# Fitting a nanobody to human BAZ2A, one mutant at a time

How do you grip a surface that mixes loops, glycines, small hydrophobic groups and charged side chains? Any polar group the binder covers gives up water and needs a partner in return, while any nonpolar side chain has to fit the space available. That is the problem posed by this site on human BAZ2A (bromodomain adjacent to zinc finger domain protein 2A). All structures and outcomes here are computer predictions based on a modelled interface, not measurements.

Target sequence: GSGSGDVMRRRIATPEEVRLPLQHGWRREVRIKKGSHRWQGETWYYGPCGKRMKQFPEVIKYLSRNVVHSVRREHFSFSPRMPVGDFFEERDTPEGLQWVQLSAEEIPSRIQAITGKRG

Starting nanobody: QVQLQESGGGLVQAGGSLRLSCAASGGTSIINLMGWFRQAPGKEREFVAASLWNSGDTYYADSVRGRFTISRDNAKNTVYLEMNSLKPEDTAVYYCAARDKRRPRWGSGGGADFWGQGTQVTVSS

The predicted pose of the binder on its target:
């Protein structure tokens, strides 16, 4: 039927939408490491209170348990390919494994490295 | 210079209530978030509650949700923390805290940009 395509488009957050929470006290972090078979990325959110949320249902619950006017559920994405927030890569250094924050120039290539992630 | 002044701390029996106040002064137009942290002896400072200035959003640590209420008076640049059903584990120095809206990255260094001197809350069993 007509209208189904419009509903599907509203499920995909744009980078501009995903940046909005960061303007209102939230943090978005993407952590990238080499897994046993491929590079993997994991997205974490931290709310204004510091609570870490590793998956979308936790964000939904957090929004419902607080009085939140500044953002809504459509402003959040757990896709590690969304180029928003702080990106960290696990690297082997002389001091051992360390999380190193990526520069803006490094992020596009690392997003490409997270290809082949299972759906 | 932004300065934060807490008041309202004290000694109270378990199950009791206290109301903390924090007034901000000195260039407060740069503040977008005000709230409270606390630190018990031998423990790290932890988040308690915060209010976003323009939107009115409120956030609480899980340990205080349902018992504490944060509110604000924007005309006085003041936030309040109503603490009910107090428990001995709420005993701590409570610090007023504020964040500078000009910082582009939230959470860098994990905290507030301005701190009060703290007010002691002691909950006896």
């Amino acid at each position: 039927g007509s209208g189904s395509g419009d509903v599907m488009r509203r499920r995909i957050a744009t980078p501009e939408e995903v940046r909005l929470p960061l303007q209102h006290g939230w943090r978005r972090e993407v952590r990238i490491k080499k897994g046993s078979h491929r590079w993997q990325g994991e997205t974490w959110y931290y709310g204004p209170c510091g609570k870490r949320m590793k998956q979308f249902p936790e964000v939904i619950k957090y929004l419902s348990r607080n009085v939140v006017h500044s953002v809504r559920r459509e402003h959040f994405s757990f896709s590690p390919r969304m180029p928003v927030g702080d990106f960290f890569e696990e690297r082997d250094t002389p001091e051992g494994l360390q999380w190193v924050q990526l520069s803006a120039e490094e992020i596009p290539s690392r997003i490409q490295a997270i290809t082949g992630k299972r759906g | 210079q932004v300065q934060l002044q807490e008041s309202g701390g004290g000694l109270v029996q378990a199950g009791g209530s206290l109301r903390l106040s924090c007034a901000a002064s000195g260039g407060t137009s740069i503040i977008n978030l005000m709230g409270w942290f606390r630190q018990a002896p031998g423990k790290e400072r932890e988040f308690v509650a915060a209010s976003l200035w323009n939107s009115g959003d409120t956030y609480y640590a899980d340990s205080v949700r349902g018992r504490f209420t944060i509110s604000r008076d924007n005309a006085k640049n003041t936030v309040y923390l109503e603490m009910n059903s107090l428990k001995p584990e709420d005993t701590a120095v409570y610090y007023c805290a504020a964040r500078d809206k000009r910082r582009p990255r939230w959470g860098s260094g994990g905290g507030a940009d301005f701190w009060g001197q703290g007010t002691q809350v002691t909950v006896s069993s």

Numbering runs sequentially along each chain, rather than following an antibody scheme. Each mutant is built on, and compared with, the best design so far, which I call the baseline.

## L52→F

The binder's L52, in CDR2, rests against the target's H24. Swapping it for phenylalanine is expected to hurt binding.

The ring keeps the H24 contact and also reaches the target's P48, so the loss is not explained by missing contacts. A flat, rigid ring may simply fit this spot less comfortably than leucine does. L52 stays.

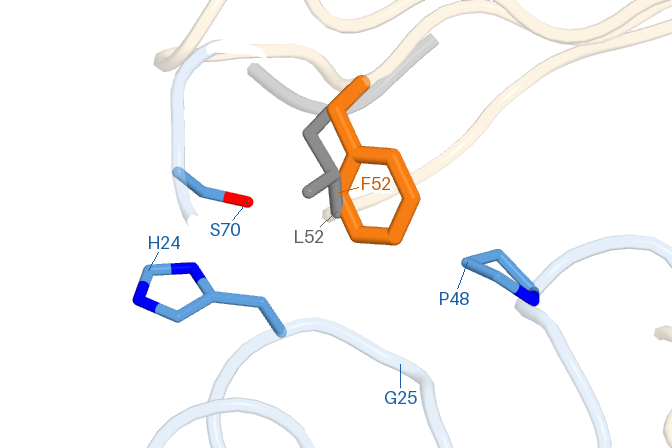
L52→F beside target H24, G25, P48 and S70, with the old side chain in gray, the new one in orange and the target's residues in blue. Here and below, any dashes link polar atoms that lie close in one sampled model; the text counts only contacts that most of the models share.

## W106→Q + G107→D

In the binder's CDR3, W106 grazes the target's G25 and R27, and G107 just brushes R27. Together, the changes are expected to make little difference.

Q106 has no consistent partner, while D107 hydrogen-bonds to the target's R27 through its backbone. Despite the opposite charges, no salt bridge appears. The tryptophan looks dispensable, although the two changes could be offsetting each other. Neither is kept.

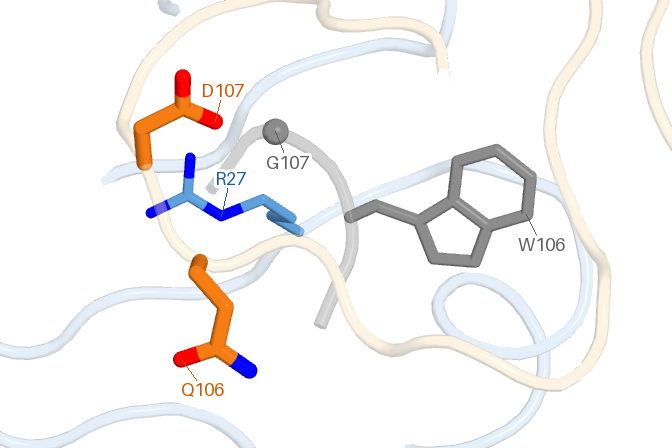
W106→Q + G107→D near target R27, with the old binder laid onto the new pose.

## D57→L + R105→L

The binder's D57, in CDR2, lies against the target's V68 and hydrogen-bonds to the backbone of H69 and S70, as well as to the S70 side chain. In CDR3, R105 forms a salt bridge with the target's D86. This pair is expected to hurt badly.

The mutant has no reliable docked arrangement, so there are no new contacts to interpret. Leucine can replace neither the hydrogen bonds nor the salt bridge, and this mutant alone cannot say which loss matters more. Both changes are dropped.

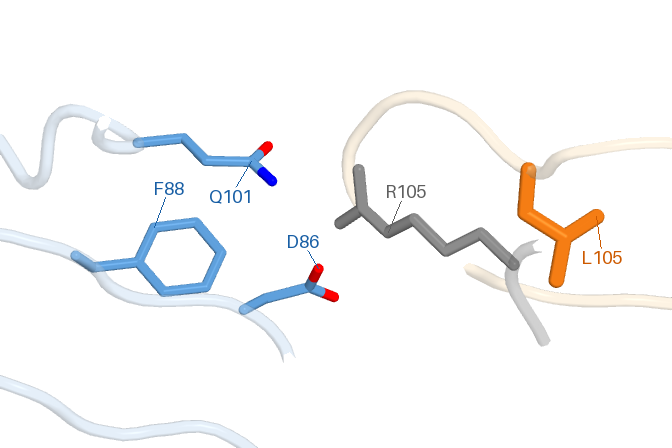
R105→L near target D86, F88 and Q101, with the mutant laid onto the earlier design's pose.

## N32→D + T58→I

The binder's N32, in CDR1, has no lasting contact with the target. T58, in CDR2, makes a backbone-to-backbone hydrogen bond with the target's V67. The combination is expected to help, and it becomes the baseline.

I58 preserves that bond and adds nonpolar contact with V67, while D32 still has no steady partner. It is tempting to credit the isoleucine, but the aspartate could act through overall charge or loop shape, and the two are not separated here.

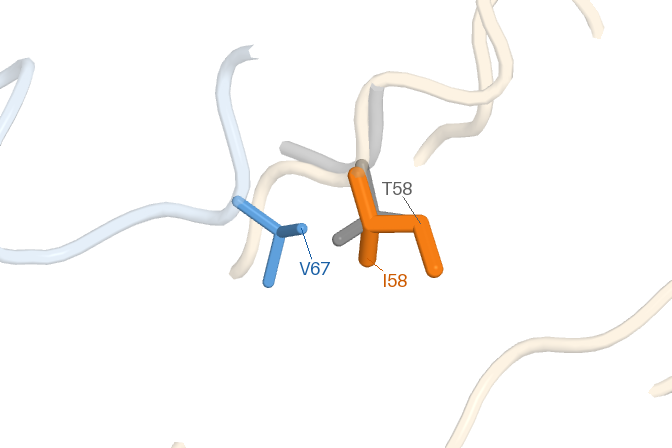
T58→I next to target V67.

## D57→N

Here the binder's D57 changes alone, from its place against the target's V68 and its hydrogen bonds to H69 and S70. Although asparagine is almost the same size, the change is expected to hurt severely.

Again, no trustworthy pose emerges. Aspartate offers two accepting oxygens and a negative charge, well suited to a loop presenting backbone NH groups and a serine hydroxyl. Asparagine is neutral and turns one acceptor into a donor. The carboxylate itself therefore seems essential, which could also account for the earlier leucine result. D57 is retained.

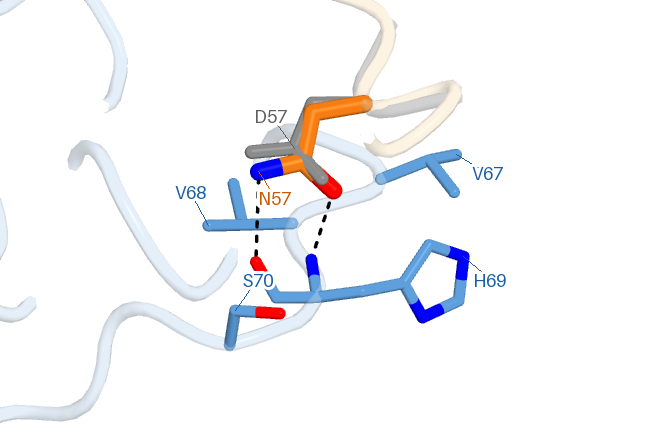
D57→N at the target loop formed by V67, V68, H69 and S70.

## W106→R

In the current baseline, the binder's W106 has no steady target contact. Arginine here is expected to help, and the change is carried forward.

R106 makes only glancing contact with the target's R27, E29 and Q101. Elsewhere, the binder's Y59 gains contact with the target's C49, and the G107 backbone gains a hydrogen bond to R27. The benefit may come from CDR3 settling differently, or from a loose attraction to E29. Merely removing tryptophan is a weaker explanation, since the glutamine mutant, albeit paired with G107→D, brings no gain.

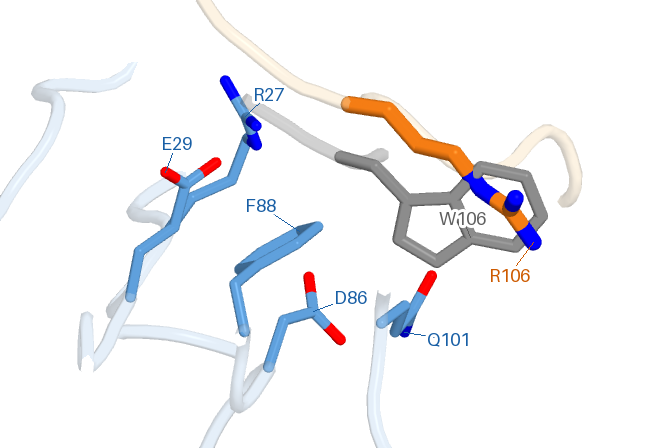
W106→R among target R27, E29, D86, F88 and Q101.

## I58→A

The binder's I58 touches the target's V67 and shares a backbone hydrogen bond with it. Trimming it to alanine is expected to help, giving a new baseline.

The backbone bond survives, but the side-chain packing goes. So do a contact between binder L33 and target P48, and a hydrogen bond from binder R65 to target N66. These losses do not explain an improvement. Since threonine, isoleucine and alanine all make the backbone bond, it is probably what counts at this position, and the result casts doubt on crediting isoleucine for the earlier gain.

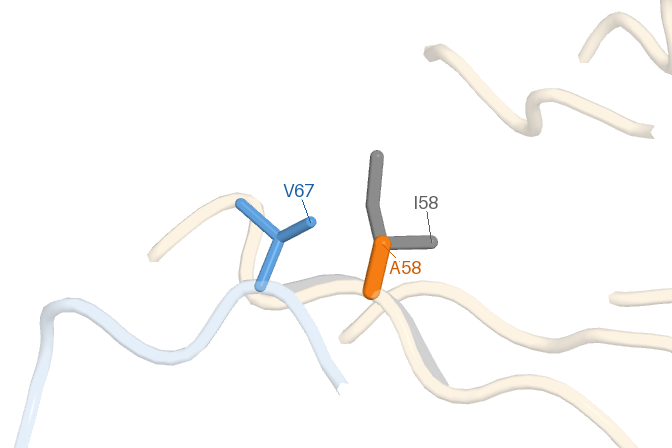
I58→A next to target V67.

## D57→Y + S108→N

The binder's D57 is still hydrogen-bonded to the target's H69 and S70. S108, in CDR3, sits against the target's Y46 and G50 and hydrogen-bonds to the G50 backbone. The paired changes are expected to hurt a great deal.

No dependable pose is found. Tyrosine removes the carboxylate and adds considerable bulk, and the D57→N result suggests that losing the carboxylate is enough. The effect of N108 cannot be read separately. The baseline is unchanged.

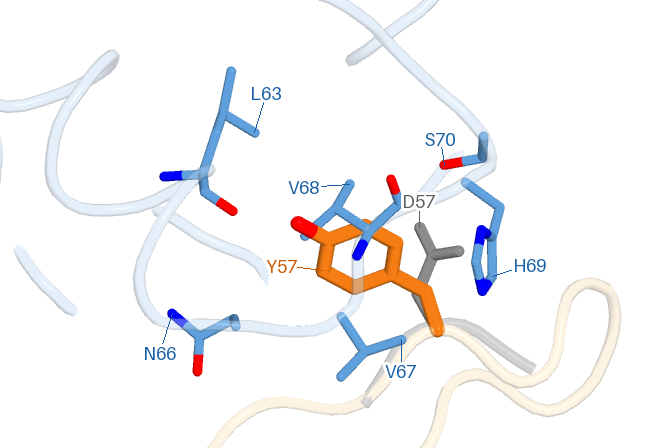
D57→Y near target L63, N66, V67, V68, H69 and S70, with the mutant laid onto the earlier design's pose.

## L52→Y + S108→Y

By now the binder's L52 touches both H24 and P48 on the target, while S108 contacts Y46 and G50. Placing tyrosine at both positions is expected to hurt.

Y52 keeps H24 and trades P48 for G25, hydrogen-bonding to its backbone. Y108 only skims Y46 and G50, without the serine's hydrogen bond, and the binder's R105 loses a bond to the G25 backbone. The new ring at 52 may be competing with R105 for that partner, though either tyrosine could be responsible for the decline. Neither is adopted.

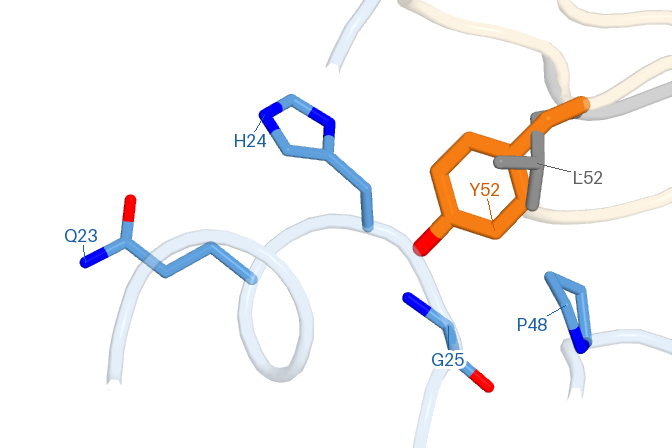
L52→Y beside target Q23, H24, G25 and P48.

## R105→N

In this baseline, the binder's R105 lies along the target's R27 and hydrogen-bonds to the G25 backbone, rather than pairing with D86 as it does at the start. Asparagine removes a close pairing of positive charges, yet it is expected to hurt.

N105 still touches R27 and bonds to it through its own backbone, but the G25 bond is gone. Arginine's reach to that backbone probably outweighs any repulsion, so R105 remains.

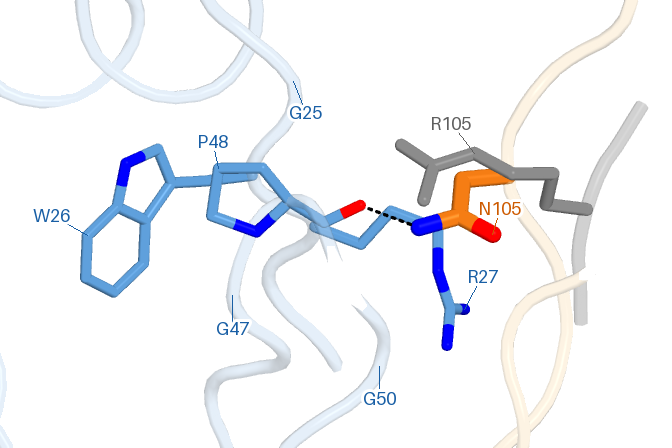
R105→N near target G25, W26, R27, G47, P48 and G50.

## S108→A

The binder's S108 contacts the target's Y46 and G50, with a hydrogen bond to the G50 backbone. With alanine, predicted binding is essentially unchanged.

A108 keeps only the Y46 contact. The serine's hydrogen bond apparently contributes little overall, perhaps because water serves those groups about as well. With nothing gained, the baseline keeps serine.

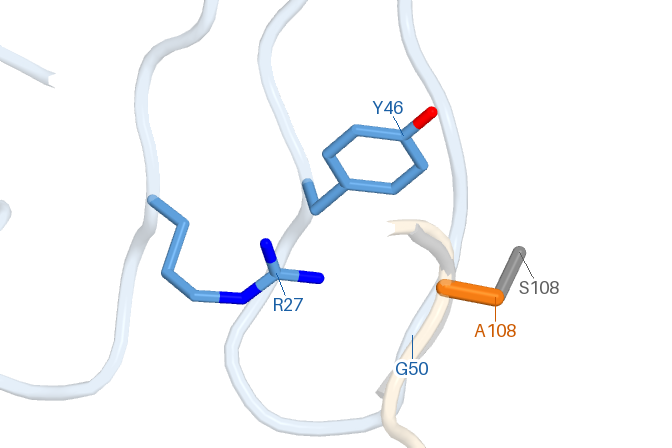
S108→A near target R27, Y46 and G50.

## L52→I

The binder's L52 spans the target's H24 and P48. Its isomer, isoleucine, is expected to hurt.

I52 holds on to P48 but loses H24, and a new hydrogen bond from binder Y59 to target W26 does not make up the difference. Isoleucine branches closer to the backbone, which may cost it the reach. Taken with phenylalanine, this suggests that leucine's particular shape matters more than hydrophobicity alone. The change is discarded.

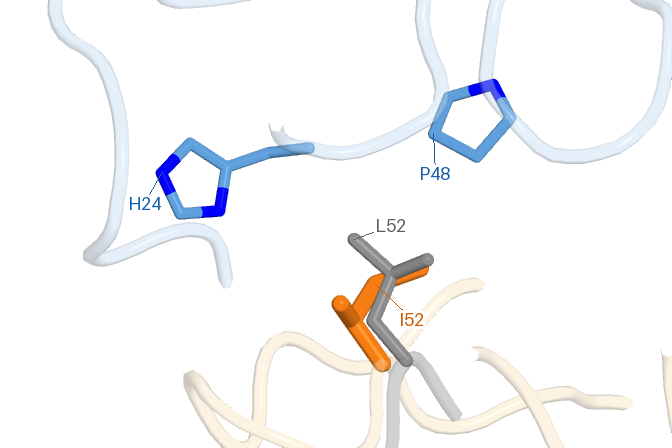
L52→I beside target H24 and P48.

## S55→R

The binder's S55, in CDR2, only lightly touches the target's H24 and S70. Lengthening it to arginine is expected to hurt, so serine stays.

R55 makes fuller contact with both residues. The binder also gains contacts from L33 to target P48 and from A58 to target V67, while L52 loses P48. The arginine may be nudging CDR2 out of its preferred position, or disturbing the charge around nearby D57.

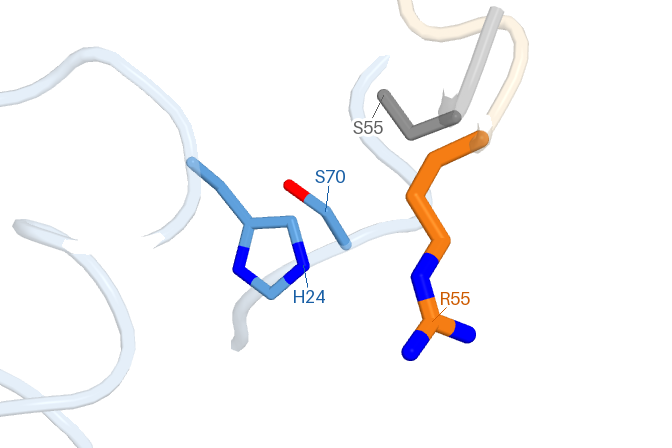
S55→R near target H24 and S70.

## R105→Y

The binder's R105 again starts against the target's R27, bonded to the G25 backbone. A tyrosine in its place is expected to hurt.

Y105 preserves contact with R27 but makes no bond to G25. Both a small amide and a large ring thus lose the same interaction and fare worse, strengthening the inference that this bond matters. Arginine is kept.

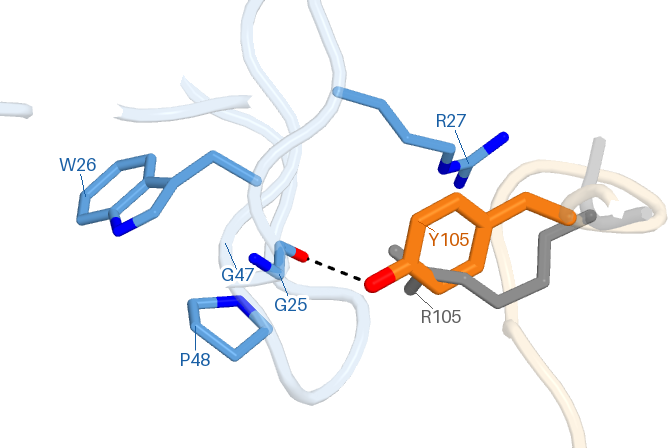
R105→Y near target G25, W26, R27, G47 and P48.

## Y59→T + R99→K

The binder's Y59, in CDR2, nestles among the target's P48, C49, Y62, N66 and V68. R99, in CDR3, hydrogen-bonds to the P48 backbone. These changes together are expected to hurt heavily.

T59 keeps C49, Y62 and N66 and adds a hydrogen bond to Y62, but no longer reaches P48 or V68. K99 has no steady partner, and binder D57 picks up contact with target H69. Both changes loosen the hold on P48, a plausible cause, though the blame cannot be divided. Both are set aside.

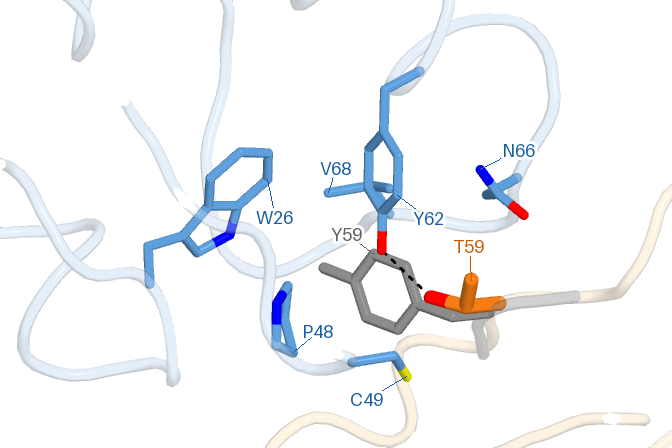
Y59→T among target W26, P48, C49, Y62, N66 and V68.

## G109→N

The binder's G109, in CDR3, has no consistent target contact. Asparagine is expected neither to help nor to hurt appreciably.

N109 just grazes the target's R27 and G50, suggesting an edge position with room for a side chain but little to offer it. Glycine stays.

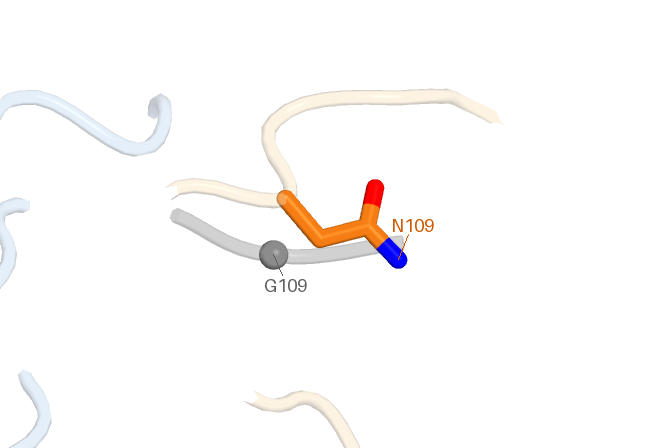
G109→N, with no target residue close enough to be drawn.

## The resulting design and what the predictions favor

The best design carries N32→D + T58→A + W106→R. It is predicted to bind far better than the starting nanobody, with a confidently modelled interface.

Final nanobody: QVQLQESGGGLVQAGGSLRLSCAASGGTSIIDLMGWFRQAPGKEREFVAASLWNSGDAYYADSVRGRFTISRDNAKNTVYLEMNSLKPEDTAVYYCAARDKRRPRRGSGGGADFWGQGTQVTVSS

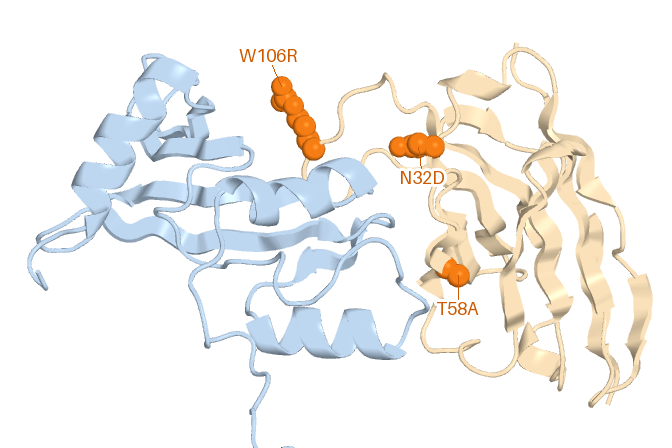
The whole final complex, with the target in pale blue, the binder in pale orange and the side chains that differ from the start as orange spheres.

Above all, the predictions favor aspartate at binder position 57, facing the target's H69–S70 loop. Next to it, position 58 supplies a backbone bond to V67 and needs no more than alanine. Y59 fills the patch around target P48, C49, Y62, N66 and V68, and R99 bonds to the P48 backbone, though their importance is tested only jointly. The binder's framework supports this region, with F47 against target C49 and Y60 bonded to target N66.

Toward the target's H24–R27 stretch, the favored binder residues are leucine at 52, a small serine at 55, and arginine at both 105, where it reaches the G25 backbone, and 106. Serine and alanine serve about equally at 108, as do glycine and asparagine at 109. The value of D32 on its own remains unknown.

The predictions argue against removing the carboxylate at 57, putting rings or isoleucine at 52, lengthening 55 to arginine, or replacing R105 to relieve apparent repulsion. Extra contacts alone are a poor guide here: this target seems to reward a close fit and well-placed hydrogen bonds to its backbone.